Reading an antibody interface on a four-helix bundle, one trial at a time

The target is a four-helix bundle copper-binding protein from Priestia. The binder is an antibody Fv, a heavy-chain and a light-chain variable domain. Every structure and every binding outcome here is computed; none is a laboratory measurement, and whether any design really binds is unknown.

Target sequence: MTKQECLKALRQCLAACNTCYTECLKEKDINHMRECIKTDRQCAMIVSLTMKTIELEGSFVKETCELCAMVCDQCAKECEKHDPPHCKECAQACKVCAAACRELVA
Starting design, heavy-chain then light-chain: VH: EVQLLESGGGLEQPGGSLRLSCVVSGFTVSDRAMNWVRQAPGKGLEWVAIIKAGSDNTYHADSVKGRFTISRDDSKNTLFLQMNNLRAEDTAVYYCTTTKDSSSDFGMAFWGQGTLVTVSS VL: DIVMTQSPLSLPVSPGEPASISCRSTQSVKKYGTILVDWYLQKPGQSPQLLIYLNWLRLSGVPDRFSGSGSGTYFTLKISRVEAEDFGVYYCVQSLQLPYTFGQGTKLEIK

In silico complex, binder last:
């Protein structure tokens, strides 16, 4: 796993999480989407931090990637519960991102 | 360290039965999807069966459905393949496989050494 | 069932040369933007080992000379410079749906 390959997965995950967050807010039954919305936002924040840490070649890249993988797993698990395409697409992007982060720092 | 150790292979007659075991270490057998994959001598790889993580959901290839049963025993940390009504075409090396970690549905990252099953008259 | 067809079935190559192995599926193996094709190497007398999963994700410990790519129903494993340890039989597999189905294998052998 190269830095650039991992950053590509992180960028795709960030976009998917932001899209899912935005589209979930448009759902008629927002209460059904509450946990999905929350996890999308949390995942987007951690994914963004991880991208910056990798790009800066900063301290704690390993720890940040491990946290990112865990948060992406949680987001994928929550988004999979829901039928809309943006939830399914987000879940899949988070799974790929978690795998990429783990491969980068393994 | 993840290790998968198959055993229980051997010579059997058509119509006979064997039970394969895969002793797992380095993780809890119920935390990951577990597969059996076989390879007939000089041939390619064929997926046989899967048991999903955290559930009793099992699936079998059509070629073995109704004859083979995948299962696990969490107290022994062991995966099993019960093979009944064996046929000559079941002759193969049988591999136990699993994913890289409990979070991943992807890839068969770990493989045992395999155990040979021979079915002949 | 999804059929995976590999080409070539035998690939003689000298160490230091590039190698390219292809795999074609009878239908799309894509799930929500992710291509569910994995690549394995089986060295003589050994169990298969995973190299690439999800079309492009290189397993940790696998050298950078291995790369996977593809789209639609056509997928490729490339080795930029073949090393002595790379010889053996390569398999692609689809993991979109059960039964998981393997290609018939490509034997990478010394020229």
């Amino acid at each position: 796993m190269t830095k650039q390959e991992c950053l590509k997965a992180l960028r795709q995950c960030l976009a998917a999480c932001n899209t899912c967050y935005t589209e979930c807010l448009k759902e008629k039954d927002i209460n059904h989407m509450r946990e999905c919305i929350k996890t999308d936002r949390q995942c987007a924040m951690i994914v963004s931090l991880t991208m910056k840490t990798i790009e800066l070649e900063g301290s704690f890249v390993k720890e940040t990637c491990e946290l990112c993988a865990m948060v992406c797993d949680q987001c994928a698990k929550e988004c999979e519960k829901h039928d809309p395409p943006h939830c399914k697409e987000c879940a899949q992007a988070c799974k790929v991102c978690a795998a990429a982060c783990r491969e980068l720092v393994a | 360290e993840v290790q998968l150790l198959e055993s229980g292979g051997g010579l059997e007659q058509p119509g006979g039965s064997l039970r394969l075991s895969c002793v797992v270490s380095g993780f809890t057998v119920s935390d990951r999807a577990m597969n059996w994959v076989r390879q007939a001598p000089g041939k390619g790889l064929e997926w046989v069966a899967i048991i999903k993580a955290g559930s009793d959901n099992t699936y079998h290839a059509d070629s073995v459905k109704g004859r083979f049963t995948i299962s696990r025993d969490d107290s022994k940390n062991t995966l099993f393949l019960q093979m009944n009504n064996l046929r000559a075409e079941d002759t193969a090396v049988y591999y136990c496989t699993t994913t890289k970690d409990s979070s991943s549905d992807f890839g068969m990252a770990f493989w045992g050494q395999g155990t040979l099953v021979t079915v002949s008259s | 069932d999804i059929v995976m067809t590999q080409s070539p079935l035998s690939l003689p190559v000298s160490p230091g040369e590039p190698a390219s192995i292809s795999c074609r599926s009878t239908q799309s193996v894509k799930k929500y933007g992710t291509i569910l094709v994995d690549w394995y190497l089986q060295k003589p007398g050994q169990s298969p080992q995973l190299l690439i999963y999800l079309n492009w994700l290189r397993l940790s410990g696998v050298p950078d000379r291995f790369s996977g790519s593809g789209s639609g129903t056509y997928f490729t494993l490339k080795i930029s410079r073949v090393e002595a340890e790379d010889f053996g039989v390569y398999y692609c597999v689809q993991s979109l749906q059960l039964p998981y189905t393997f290609g018939q294998g490509t034997k990478l052998e010394i020229k």

How does the starting design sit? Residues are numbered straight along each chain. In the model, the heavy-chain reaches the target through its third CDR loop (CDR-H3), where Lys100 meets target Glu103, Ser103 hydrogen-bonds to target Asp73, and Asp105 and Phe106 meet target Lys95. The light-chain covers more ground. Tyr32 and Thr34 in CDR-L1 lie along target Lys88, Glu89, Gln92 and Val96. Framework Tyr53 and the CDR-L2 residues Trp56, Leu57, Arg58 and Ser60 cover target Met1, Glu5, Ala9, Ala99, Ala100 and Glu103. Each trial below edits the incumbent, the best design so far.

1. Heavy-chain Lys100 packs against target Glu103 and forms a salt bridge with it. Could you kindly advise me whether heavy-chain Lys100→Leu weakens or strengthens the predicted grip on the target?
Result: Weakens it, by a large predicted margin; the incumbent stays. The model finds no trustworthy placement for Leu100. Leucine carries no charge, so losing the salt bridge is the likely reason.

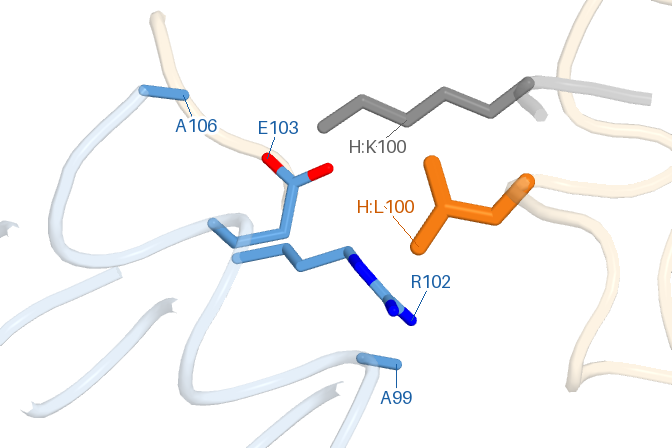
Close-up of heavy-chain Lys100→Leu near target Ala99, Arg102, Glu103 and Ala106, with the old side chain gray, the new one orange and the target's residues blue. Only one of the repeated predictions is pictured each time, with dashes for its possible hydrogen bonds; the text follows the consensus of the predictions, so the two can differ.

2. Light-chain Tyr32, in CDR-L1, lies against target Lys88, Glu89 and Gln92. Claim: the light-chain Tyr32→Ile variant and the incumbent are predicted to bind the target about equally. True or false?
Result: False; the variant is predicted to bind far worse, and the incumbent stays. Ile32 has no reliable modelled position. Isoleucine is greasy and lacks an aromatic ring, which probably suits this charged and polar patch poorly.

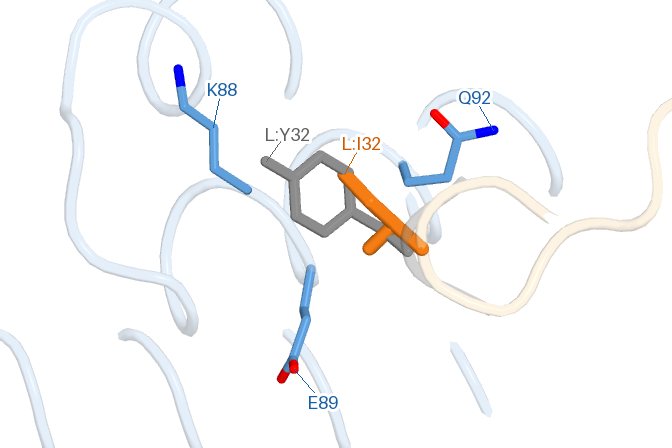
Close-up of light-chain Tyr32→Ile beside target Lys88, Glu89 and Gln92.

3. Two edits come together: heavy-chain Phe106→Gln, where the phenylalanine packs on target Lys95, and light-chain Tyr32→His, at the tyrosine just described. How is this variant predicted to bind compared with the incumbent?
Result: It is predicted to bind about as the incumbent does, so the incumbent stays. Gln106 makes no lasting contact, while His32 still covers target Lys88, Glu89 and Gln92. Histidine is also aromatic and polar, which may be why it keeps those contacts, though the pair leaves each edit's own effect unknown.

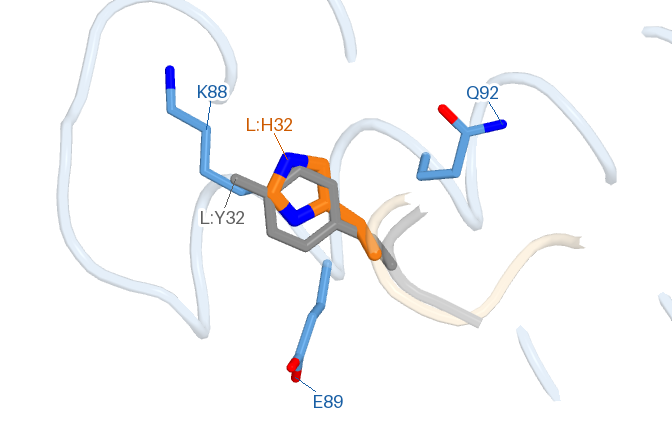
Close-up of light-chain Tyr32→His beside target Lys88, Glu89 and Gln92.

4. Heavy-chain Ser103→Thr + Asp105→Phe changes two CDR-H3 residues. Ser103 hydrogen-bonds to target Asp73; Asp105 has a salt bridge with target Lys95, but also sits near the like-charged target Glu80. Is this variant predicted to bind the target more weakly than the incumbent, or more strongly?
Result: More weakly, by a large predicted margin; the incumbent stays. Neither new residue is placed with any certainty. Phenylalanine cannot keep the salt bridge, which may contribute, but the two edits are not separated here.

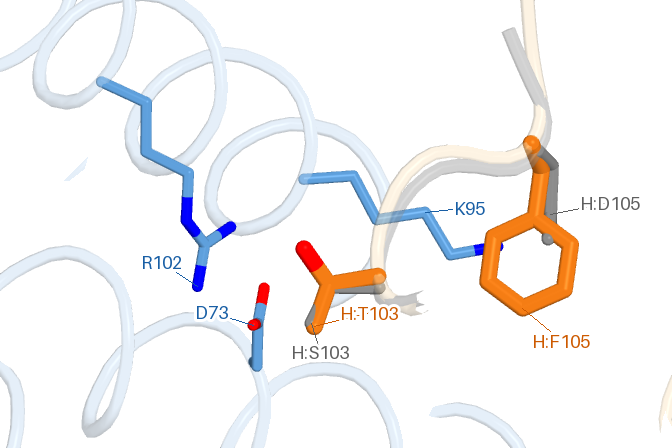
Close-up of heavy-chain Ser103→Thr and Asp105→Phe, laid onto the earlier design's pose, with target Asp73, Lys95 and Arg102.

5. Now heavy-chain Asp105→Phe stands alone, with Ser103 kept. The aspartate's contacts are as before: a salt bridge with target Lys95 and an unfavorable neighbor in target Glu80. Does this edit weaken or strengthen predicted binding?
Result: Weakens it, plainly; the incumbent stays. Phe105 does pack on target Lys95, yet that seems not to repay the lost opposite-charge pairing.

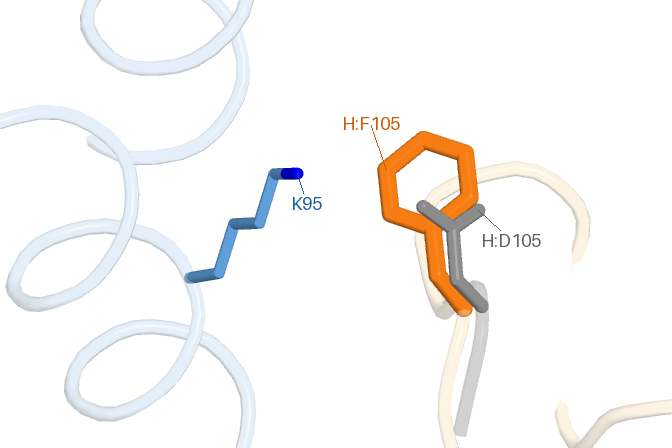
Close-up of heavy-chain Asp105→Phe with target Lys95.

6. Heavy-chain Phe106→Asp + light-chain Leu57→Ile comes next. Phe106 packs on target Lys95; Leu57, in CDR-L2, packs on target Met1, Ala99 and Ala100. With respect to the target, is this variant predicted to bind more tightly than the incumbent?
Result: Yes, it is predicted to bind more tightly, and it becomes the incumbent. Asp106 makes no stable contact, and Ile57 rests on target Met1 and Glu103. Light-chain Leu54 now reaches target Val96, while light-chain Lys31 touches target Gln92 but sits near like-charged target Lys95. The contacts do not show which edit brings the gain.

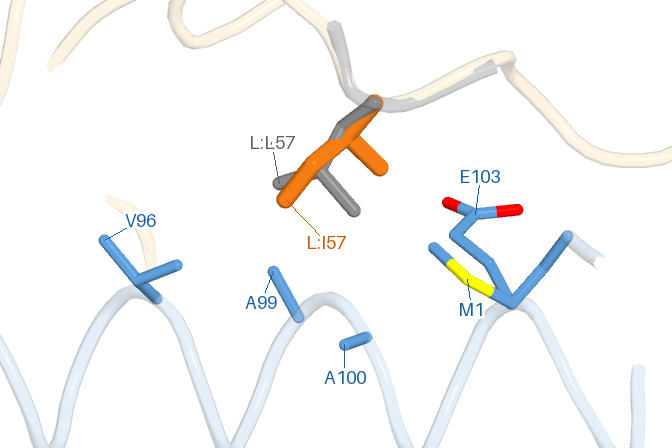
Close-up of light-chain Leu57→Ile with target Met1, Val96, Ala99, Ala100 and Glu103.

7. Light-chain Tyr32→Lys + Ser60→Met alters two light-chain loops. Tyr32 still covers target Lys88, Glu89 and Gln92, and the backbone of Ser60 hydrogen-bonds to target Glu103. Could you kindly advise me whether this pair weakens or strengthens the predicted grip?
Result: Weakens it greatly; the incumbent stays. The model settles on no position for either new side chain. A lysine at 32 would bring positive charge toward target Lys88, a plausible cost, but the methionine may matter too.

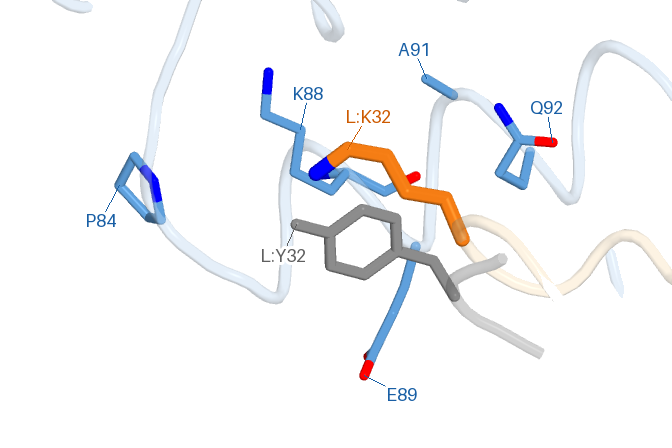
Close-up of light-chain Tyr32→Lys, laid onto the earlier design's pose, with target Pro84, Lys88, Glu89, Ala91 and Gln92.

8. Claim: the light-chain Tyr32→Lys + Thr34→Ser variant and the incumbent are predicted to bind the target about equally. Tyr32 has the contacts given above, and Thr34 packs on target Val96. True or false?
Result: False; the variant is predicted to bind far worse, and the incumbent stays. Again neither residue can be placed dependably. The same charge clash near target Lys88 is a reasonable suspicion, but the pair cannot assign blame.

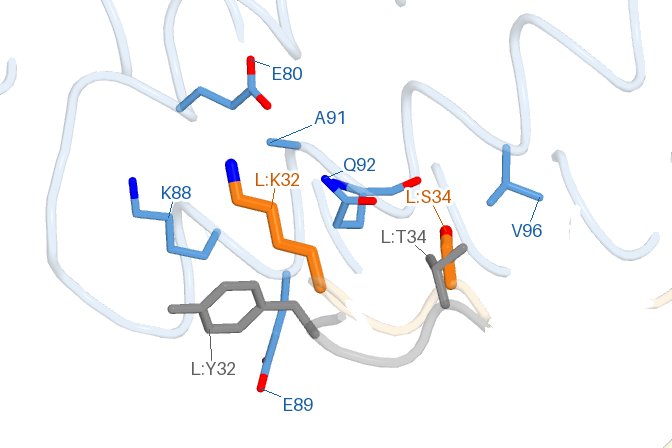
Close-up of light-chain Tyr32→Lys and Thr34→Ser, laid onto the earlier design's pose, with target Glu80, Lys88, Glu89, Ala91, Gln92 and Val96.

9. Heavy-chain Asp101, in CDR-H3, makes only slight contact with target Arg102. How is the heavy-chain Asp101→Trp variant predicted to bind compared with the incumbent?
Result: It is predicted to bind more tightly, and it becomes the incumbent. Trp101 packs on target Arg102. Its large aromatic surface likely gives the loop a fuller contact than the small aspartate had.

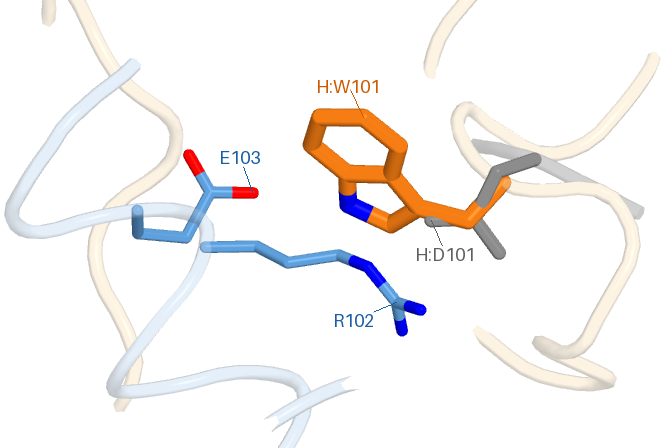
Close-up of heavy-chain Asp101→Trp with target Arg102 and Glu103.

10. Light-chain Tyr53→Ala + Ile57→Pro edits two positions. Framework Tyr53 packs on target Ala99 and Glu103 and hydrogen-bonds to Glu103; Ile57 packs on target Met1, Ala99 and Glu103. Is this variant predicted to bind the target more weakly than the incumbent, or more strongly?
Result: More weakly, by a large predicted margin; the incumbent stays. Both new residues lack a convincing modelled position. Alanine is too small and nonpolar to replace tyrosine's contacts, which probably hurts, though proline's share is unknown.

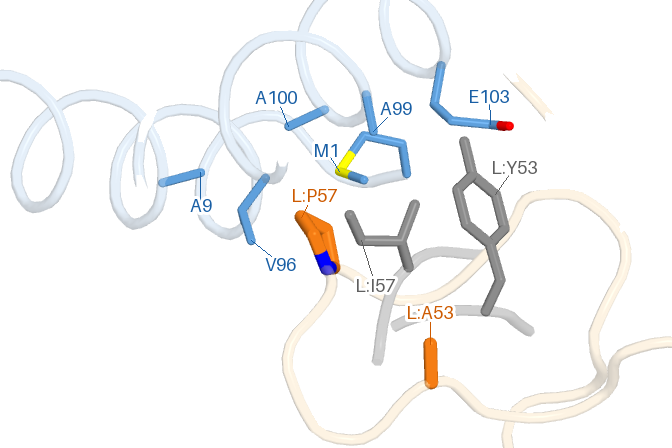
Close-up of light-chain Tyr53→Ala and Ile57→Pro with target Met1, Ala9, Val96, Ala99, Ala100 and Glu103.

11. Light-chain Ile57, touching target Met1, Ala99 and Glu103, is edited alone. Does light-chain Ile57→Phe weaken or strengthen predicted binding?
Result: Weakens it, by a wide margin; the incumbent stays. No dependable placement emerges for Phe57. Phenylalanine is bulkier than isoleucine, so crowding is the likely trouble.

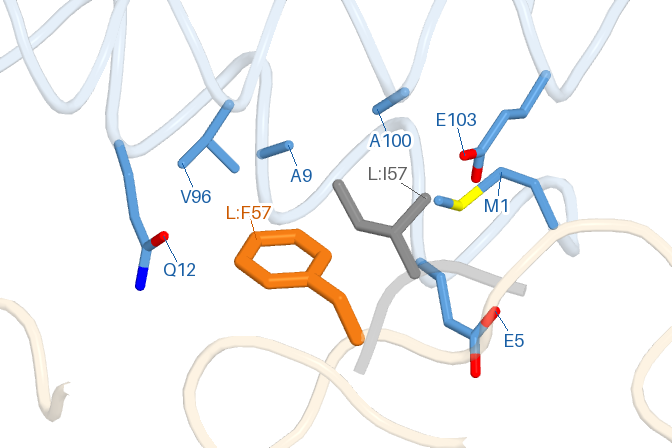
Close-up of light-chain Ile57→Phe with target Met1, Glu5, Ala9, Gln12, Val96, Ala100 and Glu103.

12. Light-chain Tyr32→Asn + Tyr53→His replaces two tyrosines. Tyr32 covers target Lys88, Glu89 and Gln92; Tyr53 packs on target Ala99 and Glu103 and hydrogen-bonds to Glu103. With respect to the target, is this variant predicted to bind more tightly than the incumbent?
Result: No; predicted binding is far weaker, and the incumbent stays. Asn32 keeps target Lys88 and Gln92 but loses Glu89, and His53 holds no lasting contact. Heavy-chain Trp101 gains contacts with target Ala99 and Glu103, evidently without making up the loss. Smaller side chains covering less of the target may explain it.

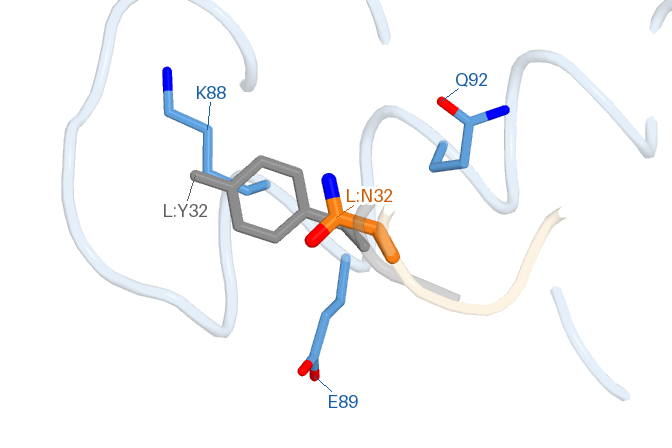
Close-up of light-chain Tyr32→Asn with target Lys88, Glu89 and Gln92.

13. Heavy-chain Lys100→Arg + light-chain Lys31→Asn touches both chains. Lys100 forms a salt bridge with target Glu103; Lys31 packs on target Gln92 but lies near like-charged target Lys95. Could you kindly advise me whether the pair weakens or strengthens the predicted grip?
Result: Strengthens it, and the variant becomes the incumbent. Arg100 keeps the salt bridge, and Asn31 keeps target Gln92 without the like charge. Light-chain Tyr32 now also touches target Pro85, the backbone of light-chain Gly33 hydrogen-bonds to target Glu89, and light-chain Thr34 hydrogen-bonds to target Gln92. Relief from repulsion may help, but the edits are not separated.

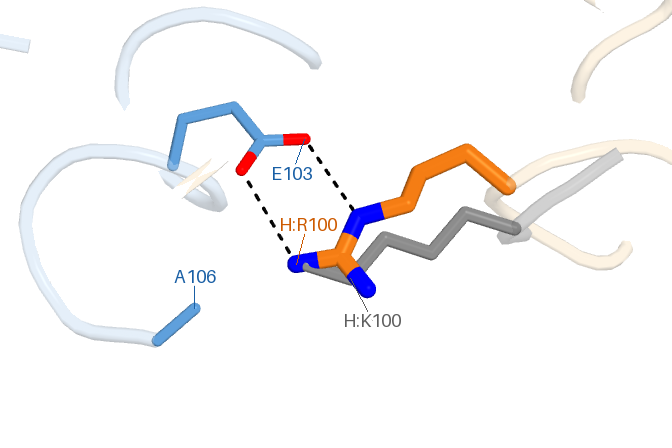
Close-up of heavy-chain Lys100→Arg with target Glu103 and Ala106.

14. Claim: the heavy-chain Ser104→Asp + light-chain Asn31→Lys variant and the incumbent are predicted to bind the target about equally. Ser104 has no stable target contact; Asn31 packs on target Gln92. True or false?
Result: False; the variant is predicted to bind worse, and the incumbent stays. Lys31 still touches target Gln92 but returns a positive charge near target Lys95, a likely drawback. Asp104 finds no stable contact, and heavy-chain Ser103 loses its contacts with target Asp73 and Arg102, so either edit could be involved.

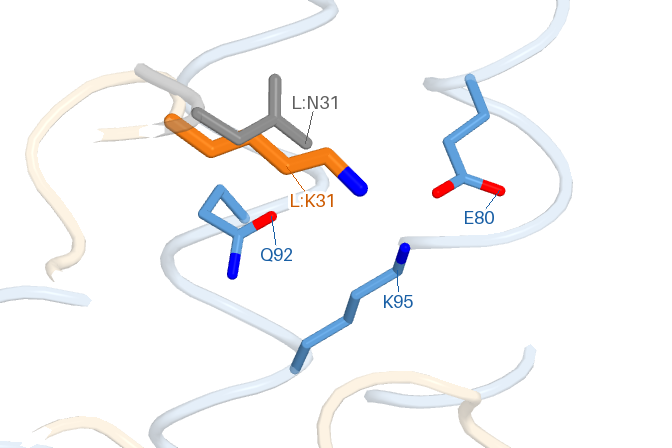
Close-up of light-chain Asn31→Lys with target Glu80, Gln92 and Lys95.

15. Light-chain Tyr32→Gly + Leu59→Thr is the edit. Tyr32 packs on target Pro85, Lys88 and Glu89; Leu59 only grazes target Glu103. How is this variant predicted to bind compared with the incumbent?
Result: It is predicted to bind more weakly, and the incumbent stays. Gly32 leaves only faint contact with target Lys88, Glu89 and Gln92, and Thr59 touches Glu103 as lightly as leucine did. Glycine has no side chain to cover the patch, the likelier cause, though the edits come together.

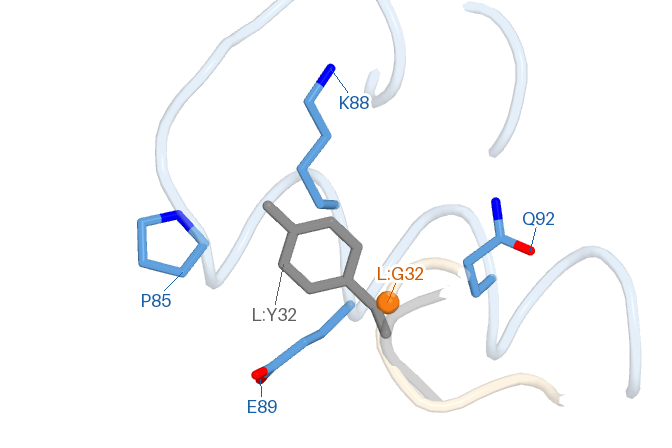
Close-up of light-chain Tyr32→Gly with target Pro85, Lys88, Glu89 and Gln92.

Which design finishes best? It is the incumbent from trial 13, predicted to bind far better than the start. It carries heavy-chain Lys100→Arg + Asp101→Trp + Phe106→Asp and light-chain Lys31→Asn + Leu57→Ile, and its modelled interface is confident.

Final design, heavy-chain then light-chain: VH: EVQLLESGGGLEQPGGSLRLSCVVSGFTVSDRAMNWVRQAPGKGLEWVAIIKAGSDNTYHADSVKGRFTISRDDSKNTLFLQMNNLRAEDTAVYYCTTTRWSSSDDGMAFWGQGTLVTVSS VL: DIVMTQSPLSLPVSPGEPASISCRSTQSVKNYGTILVDWYLQKPGQSPQLLIYLNWIRLSGVPDRFSGSGSGTYFTLKISRVEAEDFGVYYCVQSLQLPYTFGQGTKLEIK

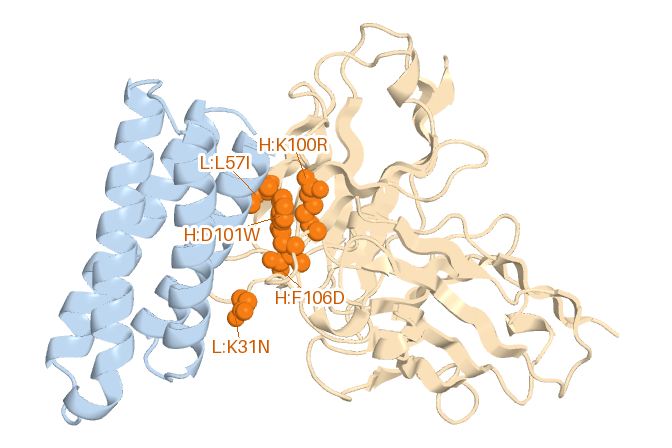
The whole final complex, with the target pale blue, the binder pale orange and the side chains that differ from the start shown as orange spheres.

What does this target want from a binder? The predictions favor a positive charge at heavy-chain 100 to pair with target Glu103; lysine and arginine both make that salt bridge, and leucine alone is far worse. They favor a broad aromatic at heavy-chain 101 against target Arg102, and an aspartate rather than phenylalanine at heavy-chain 105, near target Lys95. Heavy-chain 106 seems to need no target contact, though it was only edited in pairs.

On the light-chain, position 32 favors an aromatic, polar side chain over target Lys88 and Glu89. Tyrosine serves best, histidine looks tolerable in its one paired trial, and isoleucine alone is far worse; lysine, asparagine and glycine all appear in weaker pairs, by prediction. Position 57 favors a compact aliphatic residue and disfavors phenylalanine. Tyrosine at 53 looks valuable for target Ala99 and Glu103, and an uncharged residue at 31 looks wiser than lysine near target Lys95, but both lessons rest on paired edits. Above all, the predictions advise against stripping charge from the partner of Glu103, adding positive charge beside the target's lysines, or crowding light-chain position 57.